Researcher: The target is an 8-oxo-dGTP diphosphatase from Eubacteriales: MEGAVLTTLGYVEKDGCYLLIHRTKKKNDINKDKYIGIGGHVEERESPEECMLREAREEAGIELKNLRLRGILTFLIDDLYEMSFLYTADSFEGELIECDEGELVWVKKEEIANLPIWEGDRIFLYLLHTREDVFSLKLTYVKDVLQEVALDGTVLEDWHIWEEEVKGL

The starting design is a 69-residue minibinder: GWLQHVQRFNARRMIKVMKALLEDPDNPELQAEFRSLARSLALTEADIDEAIDELQTGRTDAIRDYVEN

The two are predicted to dock like this:
Amino acid sequence: MEGAVLTTLGYVEKDGCYLLIHRTKKKNDINKDKYIGIGGHVEERESPEECMLREAREEAGIELKNLRLRGILTFLIDDLYEMSFLYTADSFEGELIECDEGELVWVKKEEIANLPIWEGDRIFLYLLHTREDVFSLKLTYVKDVLQEVALDGTVLEDWHIWEEEVKGL
Amino acid sequence: GWLQHVQRFNARRMIKVMKALLEDPDNPELQAEFRSLARSLALTEADIDEAIDELQTGRTDAIRDYVEN
């Protein structure tokens, strides 16, 4: 592989919930059985915003409104190198469609930490709650275990405290 | 390999173009689209050449299994 795969990851808000995909439908999905936001890889000549809007149409049948860039995520997952643009959207138009990758579900923000999610996702979900400015978060997984977290260029010594605070959201 | 990497992302347009290439592997427009998508997934030119060679020479059982399931 040469360089990072660029992706988008989006959390659509409604009535105190985020829209998630429960990833159930594809063999060999790295996200199998997890709940994650909508998104996908950035295609050639797309901006991250164009990608996020396209993925919302394709995965969920909706037109996002008031899209906000919230962070830049760097994922190192075994041999995978990925950089993701993290968005929220506070509204949308259209009706949800069936998603080929899994089941779309509205989950109350305070209940998400109780679902099967990536350990590192707990960290940026906490940051979505506590930061108004754009953050940069690097998540390093070795053999699928979160090993290192760096926030805004600083390696954190104890990110597990945020796992407790996410549960209290 | 290249196919395992592609499977991690399950990109809708990649699956669509791979299905089309299975039926018309020498189509230059489909090959160009495949190369564009593969580059956006950070595949090397060597990986891309290998993938197209597999499609053109009928070594496609794993590819068919992926796009059909």

Where does it sit?

Modeller: All structures and outcomes here are computed predictions, not measurements. The binder's F9, in the loop after helix 1, rests on target V5, T7 and L80. On helix 2, R12 forms a salt bridge with target D100, and R13 with target E43 and E58. Helix 3 lies along target H41, E43 and E44, and the following loop meets the target's N-terminus.

Researcher: With that as the incumbent, what do H5->Y, S40->N, L41->Y and V67->A do together?

Modeller: H5 touches target M1, while V67 has no steady contact. S40 hydrogen-bonds to target H41 and touches target E43, and L41 leans on that same histidine. The variant scores far below the incumbent. It cannot be placed reliably on the target, so the responsible mutation is unclear.

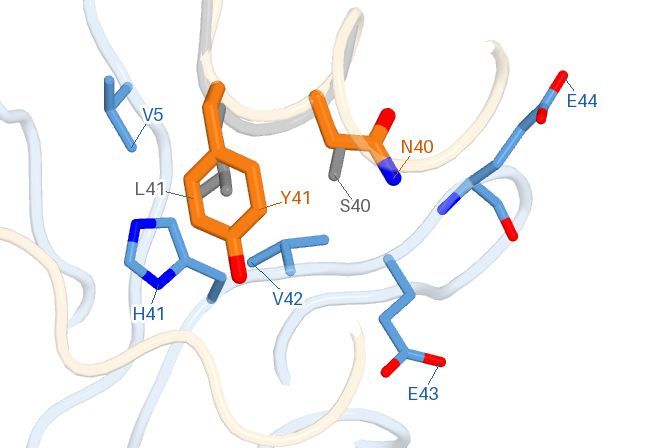
S40->N and L41->Y near target H41 and E43, with old side chains gray, new ones orange and target residues blue. Here and below, any dashes link polar atoms that lie close in one sampled model; the text goes by what most predictions agree on, which may be fewer bonds.

Researcher: What about S36->H, replacing the helix 3 serine that hydrogen-bonds to target E44?

Modeller: Predicted binding is reduced, and the docking becomes uncertain. A ring may not fit where the small hydroxyl meets the carboxylate.

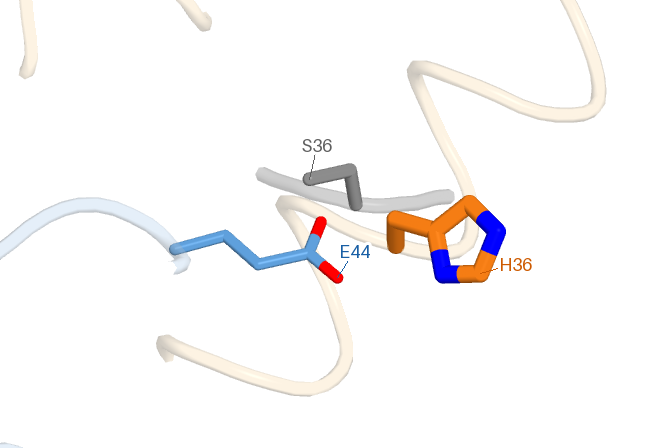
S36->H beside target E44.

Researcher: In the loop after helix 3, A42 makes a backbone hydrogen bond with target E2. How does A42->R fare?

Modeller: Predicted affinity rises, making this the incumbent. Arginine keeps that bond, lies against target E2 and V5, and hydrogen-bonds to the backbone of target A4. Its longer reach probably outweighs the contact T44 loses with target M1.

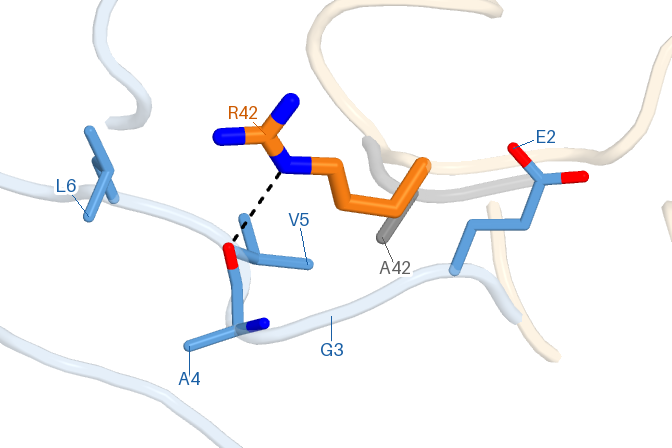
A42->R with target E2, A4 and V5.

Researcher: And Q7->F, L37->R, L41->Y and N69->S?

Modeller: Q7 grazes target N28, L37 and L41 touch target E43 and H41 respectively, and N69 bonds backbone to backbone with target K27. Predicted binding is weaker. S69 loses that bond. R37 gains a salt bridge to target E43, but R13 loses its own, and R12 loses its bridge to target D100. The arginines at 37 and 13 may compete, though no mutation is isolated.

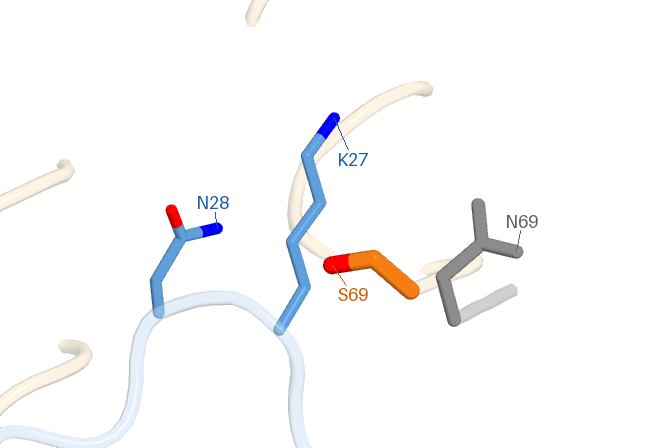
N69->S near target K27 and N28.

Researcher: What happens with N27->D, R42->A, I48->Y and T60->V?

Modeller: Only R42 steadily touches the target, at its N-terminus. Predicted affinity falls sharply, with no dependable bound arrangement. Since the starting design docks with A42, the other mutations probably contribute, perhaps by disturbing the binder's fold.

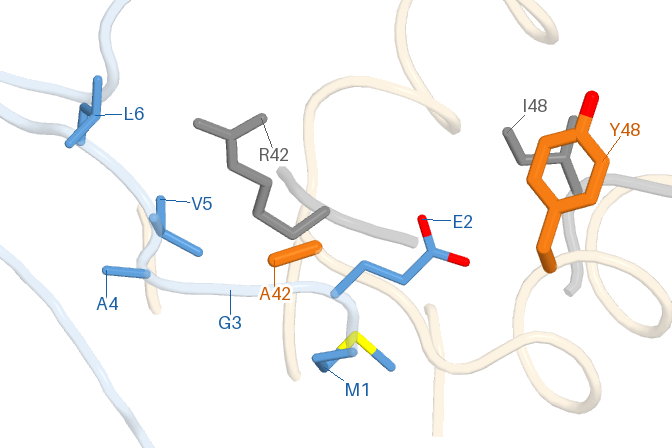
R42->A and I48->Y, superimposed on the earlier design's pose, with target M1 through L6.

Researcher: How about Q7->F, N10->Y, L37->A and S40->Q?

Modeller: Q7 and N10 brush the target around its N28 and D29. L37 and S40 touch target E43, with S40 also bonding to target H41. Predicted binding is greatly reduced, and the placement is unreliable. Crowding at 10 or 40 is plausible, but the effects cannot be separated.

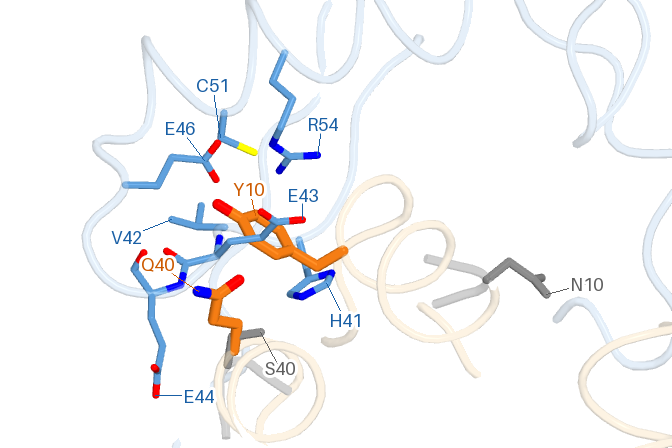
S40->Q and N10->Y, superimposed on the earlier design's pose, with target H41, E43 and R54.

Researcher: What does L37->Q do alone, where helix 3 rests on target E43?

Modeller: Predicted binding is improved, and Q37 joins R42 in the incumbent. The amide hydrogen-bonds to target H41 and E43, and Y66 gains a backbone hydrogen bond to target K26. Glutamine likely suits this polar patch by offering partners that leucine cannot.

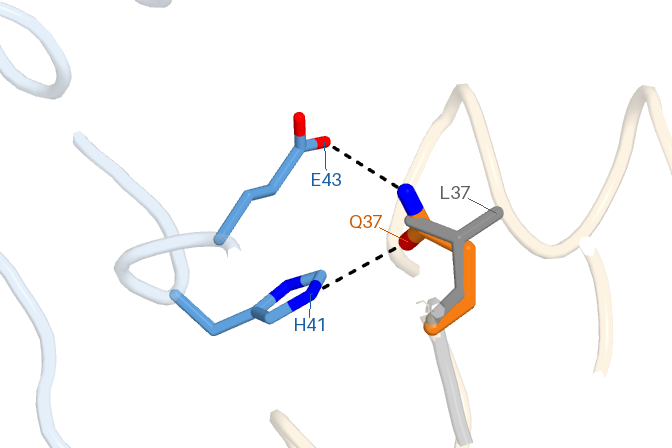
L37->Q with target H41 and E43.

Researcher: A11, in the loop before helix 2, only skims target H41. What follows from A11->Y?

Modeller: Predicted affinity decreases steeply. No convincing complex emerges, suggesting too little room for an aromatic ring.

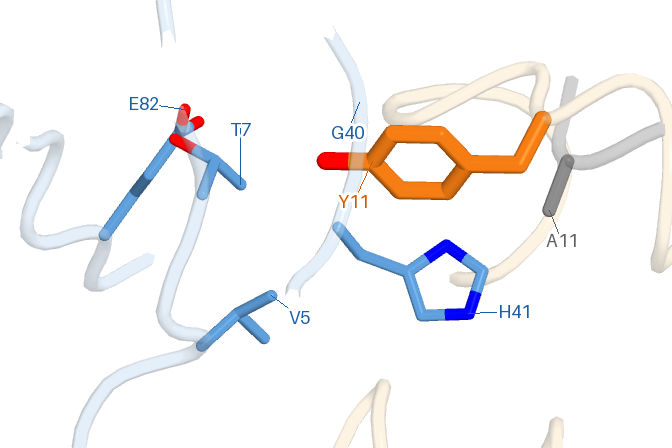
A11->Y near target T7, H41 and E82.

Researcher: Its neighbor N10 lies against target K26. What about N10->K?

Modeller: That scores below the incumbent. Lysine only grazes target R23 and E101, and Y66 loses its bond to target K26. A positive charge may sit poorly near the target's basic R23 and K26.

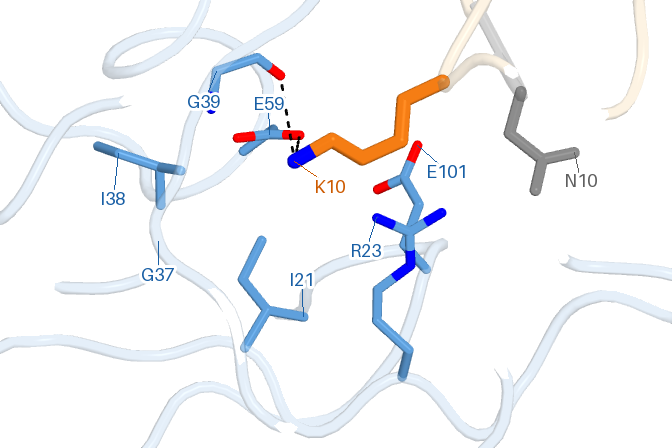
N10->K near target R23, E59 and E101.

Researcher: Suppose H5->F, S40->Q, L41->Y and R42->G come together?

Modeller: H5 and R42 hold the target's N-terminal stretch, while S40 and L41 meet target H41. Predicted binding is much weaker, without a trustworthy docking. Glycine removes the side chain that covers target A4 and V5, and helix 3 gains bulk; either could contribute.

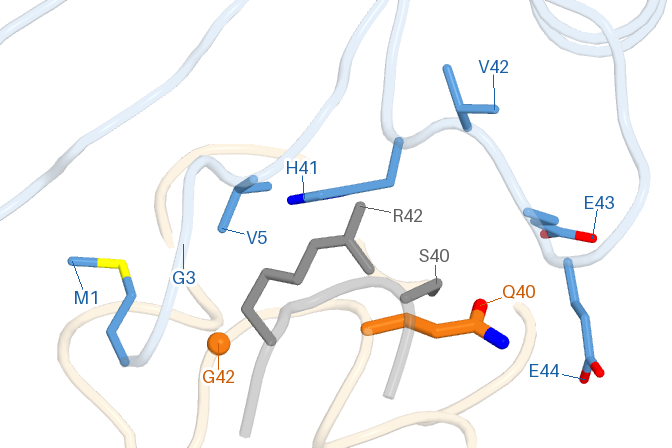
S40->Q and R42->G with target V5, H41 and E43.

Researcher: The binder's terminal N69 lightly contacts target K25, K26 and K27. How does N69->D compare?

Modeller: Predicted binding is essentially unchanged, so N69 stays. Aspartate touches target K27 and hydrogen-bonds to its backbone, but Y66 loses its bond to target K26. The gain and loss may cancel.

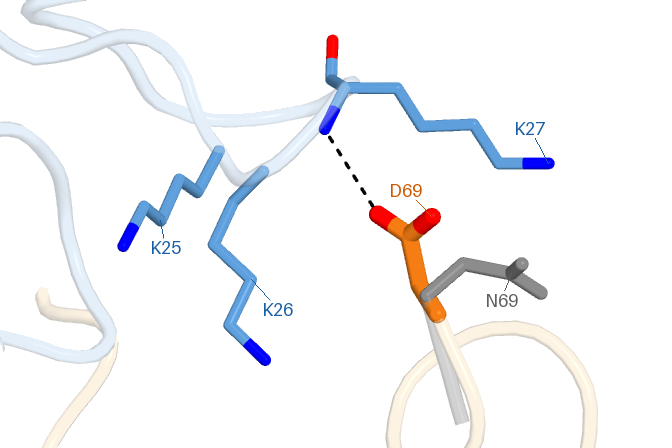
N69->D beside target K25, K26 and K27.

Researcher: And S36->R, at the serine bonded to target E44?

Modeller: Predicted affinity falls. Arginine lies against the glutamate without forming a salt bridge, and S40 loses contact with target E43. Opposite charge apparently cannot replace a short, well-placed hydrogen bond.

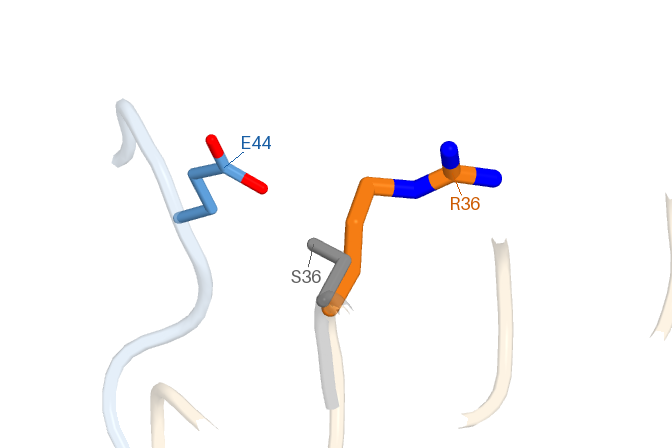
S36->R beside target E44.

Researcher: What comes of N10->V, A11->S, L30->A and R42->L?

Modeller: N10 touches target K26, A11 skims target H41, L30 has no steady contact, and R42 engages target E2, A4 and V5. The variant scores above the incumbent and replaces it. V10 settles against target D29 and E101, S11 makes only light contact, and A30 stays off the interface. L42 covers target G3, A4 and V5, giving up arginine's hydrogen bonds. F9, R13 and Q37 add packing against target E82, E58 and E43 respectively. A closer overall fit may explain the gain, but no single mutation can be credited.

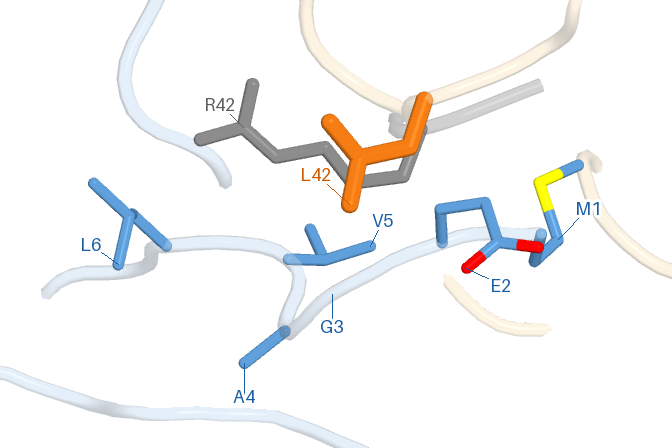
R42->L with target G3, A4 and V5.

Researcher: On helix 1, R8 forms a salt bridge with target D79 and touches target L80. What does R8->P do?

Modeller: Predicted binding is reduced. Proline touches target I30 and L80, but the bridge disappears and F9 parts from target T7. Both the missing charge and proline's constrained backbone probably matter.

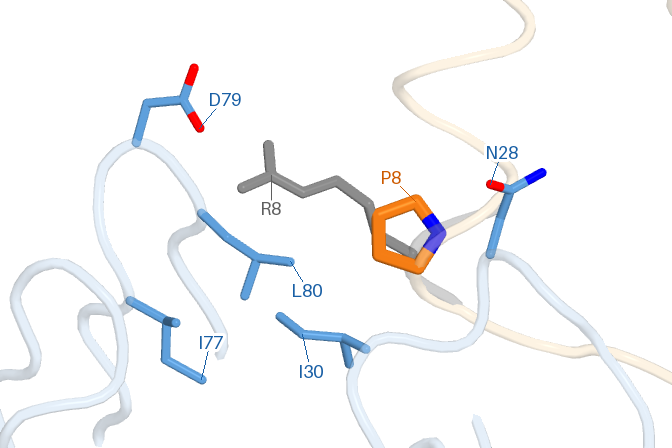
R8->P near target I30, D79 and L80.

Researcher: How about V10->R, where valine meets target D29 and E101?

Modeller: Predicted affinity falls a long way. Arginine touches target D29 but also brings its charge close to target K26. Y66 and V67 lose their backbone bonds to that lysine, and D65 loses its salt bridge to target K27. As with lysine at 10, repulsion seems to unsettle the hold of helix 5 on this loop.

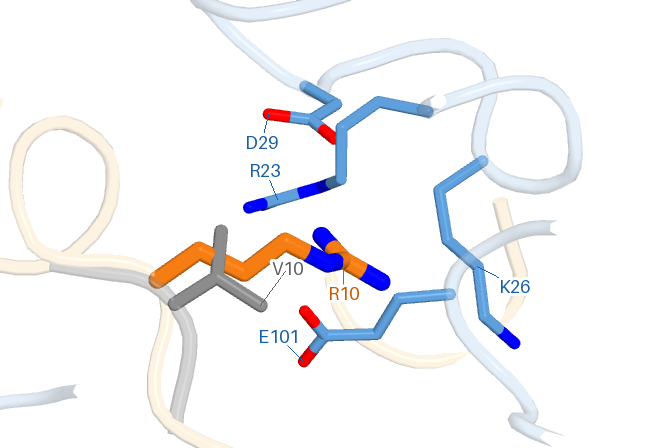
V10->R among target R23, K26, D29 and E101.

Researcher: What about R39->L, L41->F, L42->R and N69->L?

Modeller: In order, the old residues touch target E44, H41, G3 through V5, and K27. This variant scores far below the incumbent. R42 recovers its hydrogen bonds and F41 still meets target H41, but L39 scarcely reaches target E44, S36 loses its bond there, and L69 lets go of target K27. R13 also loses packing. Since R42 serves earlier incumbents well, these losses are the likelier cause.

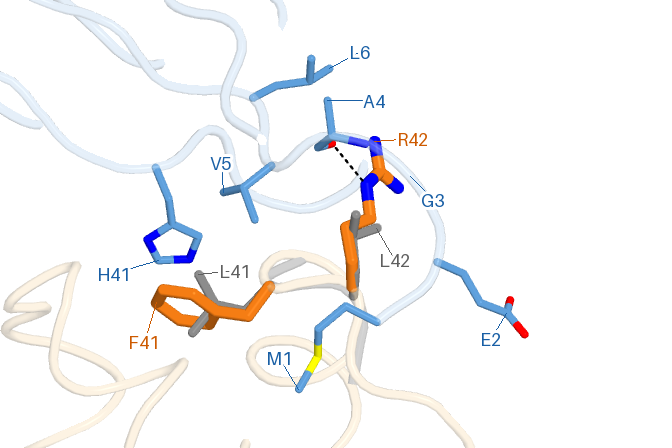
L42->R and L41->F with target E2, A4, V5 and H41.

Researcher: What if S36->N changes the hydroxyl bonded to target E44 into an amide?

Modeller: Predicted affinity decreases. Asparagine hardly contacts the glutamate, and Q37 and S40 lose packing on target E43. Even a modestly larger residue may nudge helix 3 out of place.

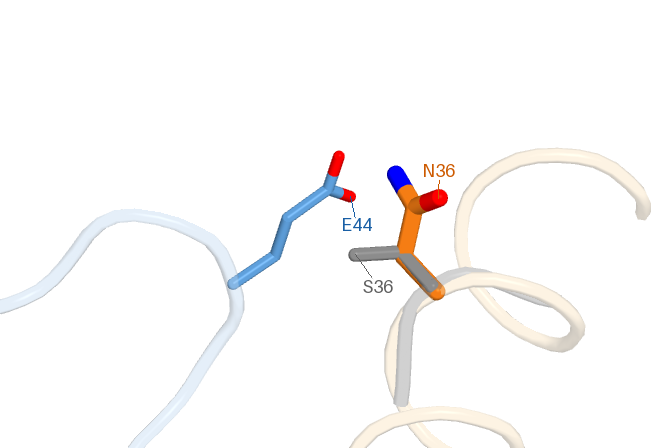
S36->N beside target E44.

Researcher: S40 hydrogen-bonds to target H41 and touches target E43. How does S40->A do?

Modeller: Predicted binding stays about level, and the incumbent keeps serine. Alanine retains the packing without the hydrogen bond, so that bond seems dispensable, perhaps because Q37 also engages the histidine.

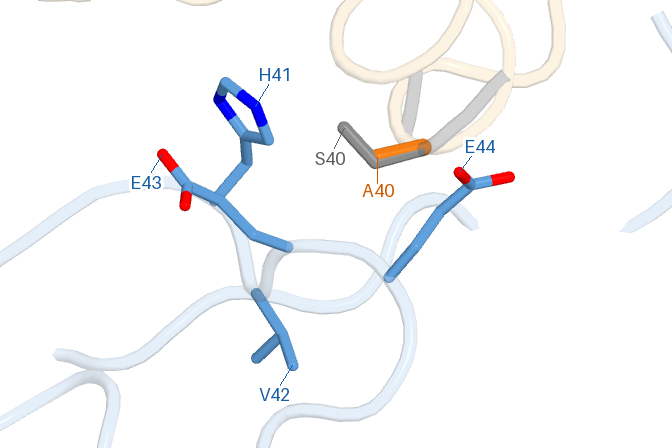
S40->A with target H41 and E43.

Researcher: And S11->R, where serine brushes target H41 and E101?

Modeller: Predicted binding is far weaker. Arginine lies against target H41 and hydrogen-bonds to it, but F9 loses target T7 and E82, and Q37 loses packing on target E43. Together with the tyrosine result, this suggests that bulk at 11 displaces more valuable contacts.

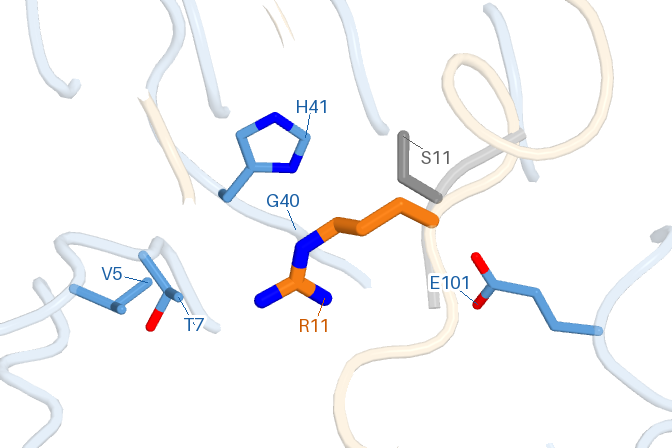
S11->R near target T7, H41 and E101.

Researcher: Which design comes out best?

Modeller: The one carrying N10->V, A11->S, L30->A, L37->Q and A42->L, which scores far above the start and has a confidently predicted interface: GWLQHVQRFVSRRMIKVMKALLEDPDNPEAQAEFRSQARSLLLTEADIDEAIDELQTGRTDAIRDYVEN

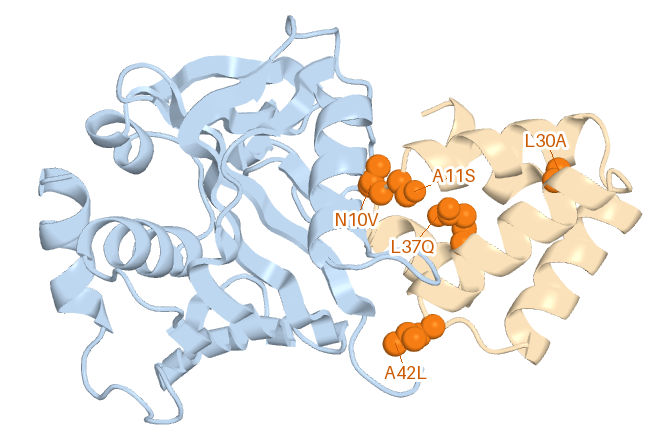
The final complex, with the target pale blue, the binder pale orange and side chains that differ from the start as orange spheres.

Researcher: So what does this target want from a binder?

Modeller: The predictions favor a hydrophobic anchor flanked by salt bridges: F9 on target V5, T7, L80 and E82, R8 paired with target D79, R12 with target D100, and R13 with target E43 and E58. Among these only R8 is varied, so the others' importance is inferred from contacts.

On helix 3, they favor serine at 36 for target E44, glutamine at 37 for target H41 and E43, and serine or alanine at 40. Position 42 suits a side chain long enough to reach target V5: arginine helps alone, and leucine works in combination. Position 11 appears to need a small residue, and position 10 a compact, uncharged one that lets the binder's C-terminal end hold target K26 and K27.

They disfavor positive charge at 10, bulk at 11, larger residues at 36 and proline at 8. Aromatic residues at 41 and amides at 40 appear only in lower-scoring combinations, so they remain suspect but unproven.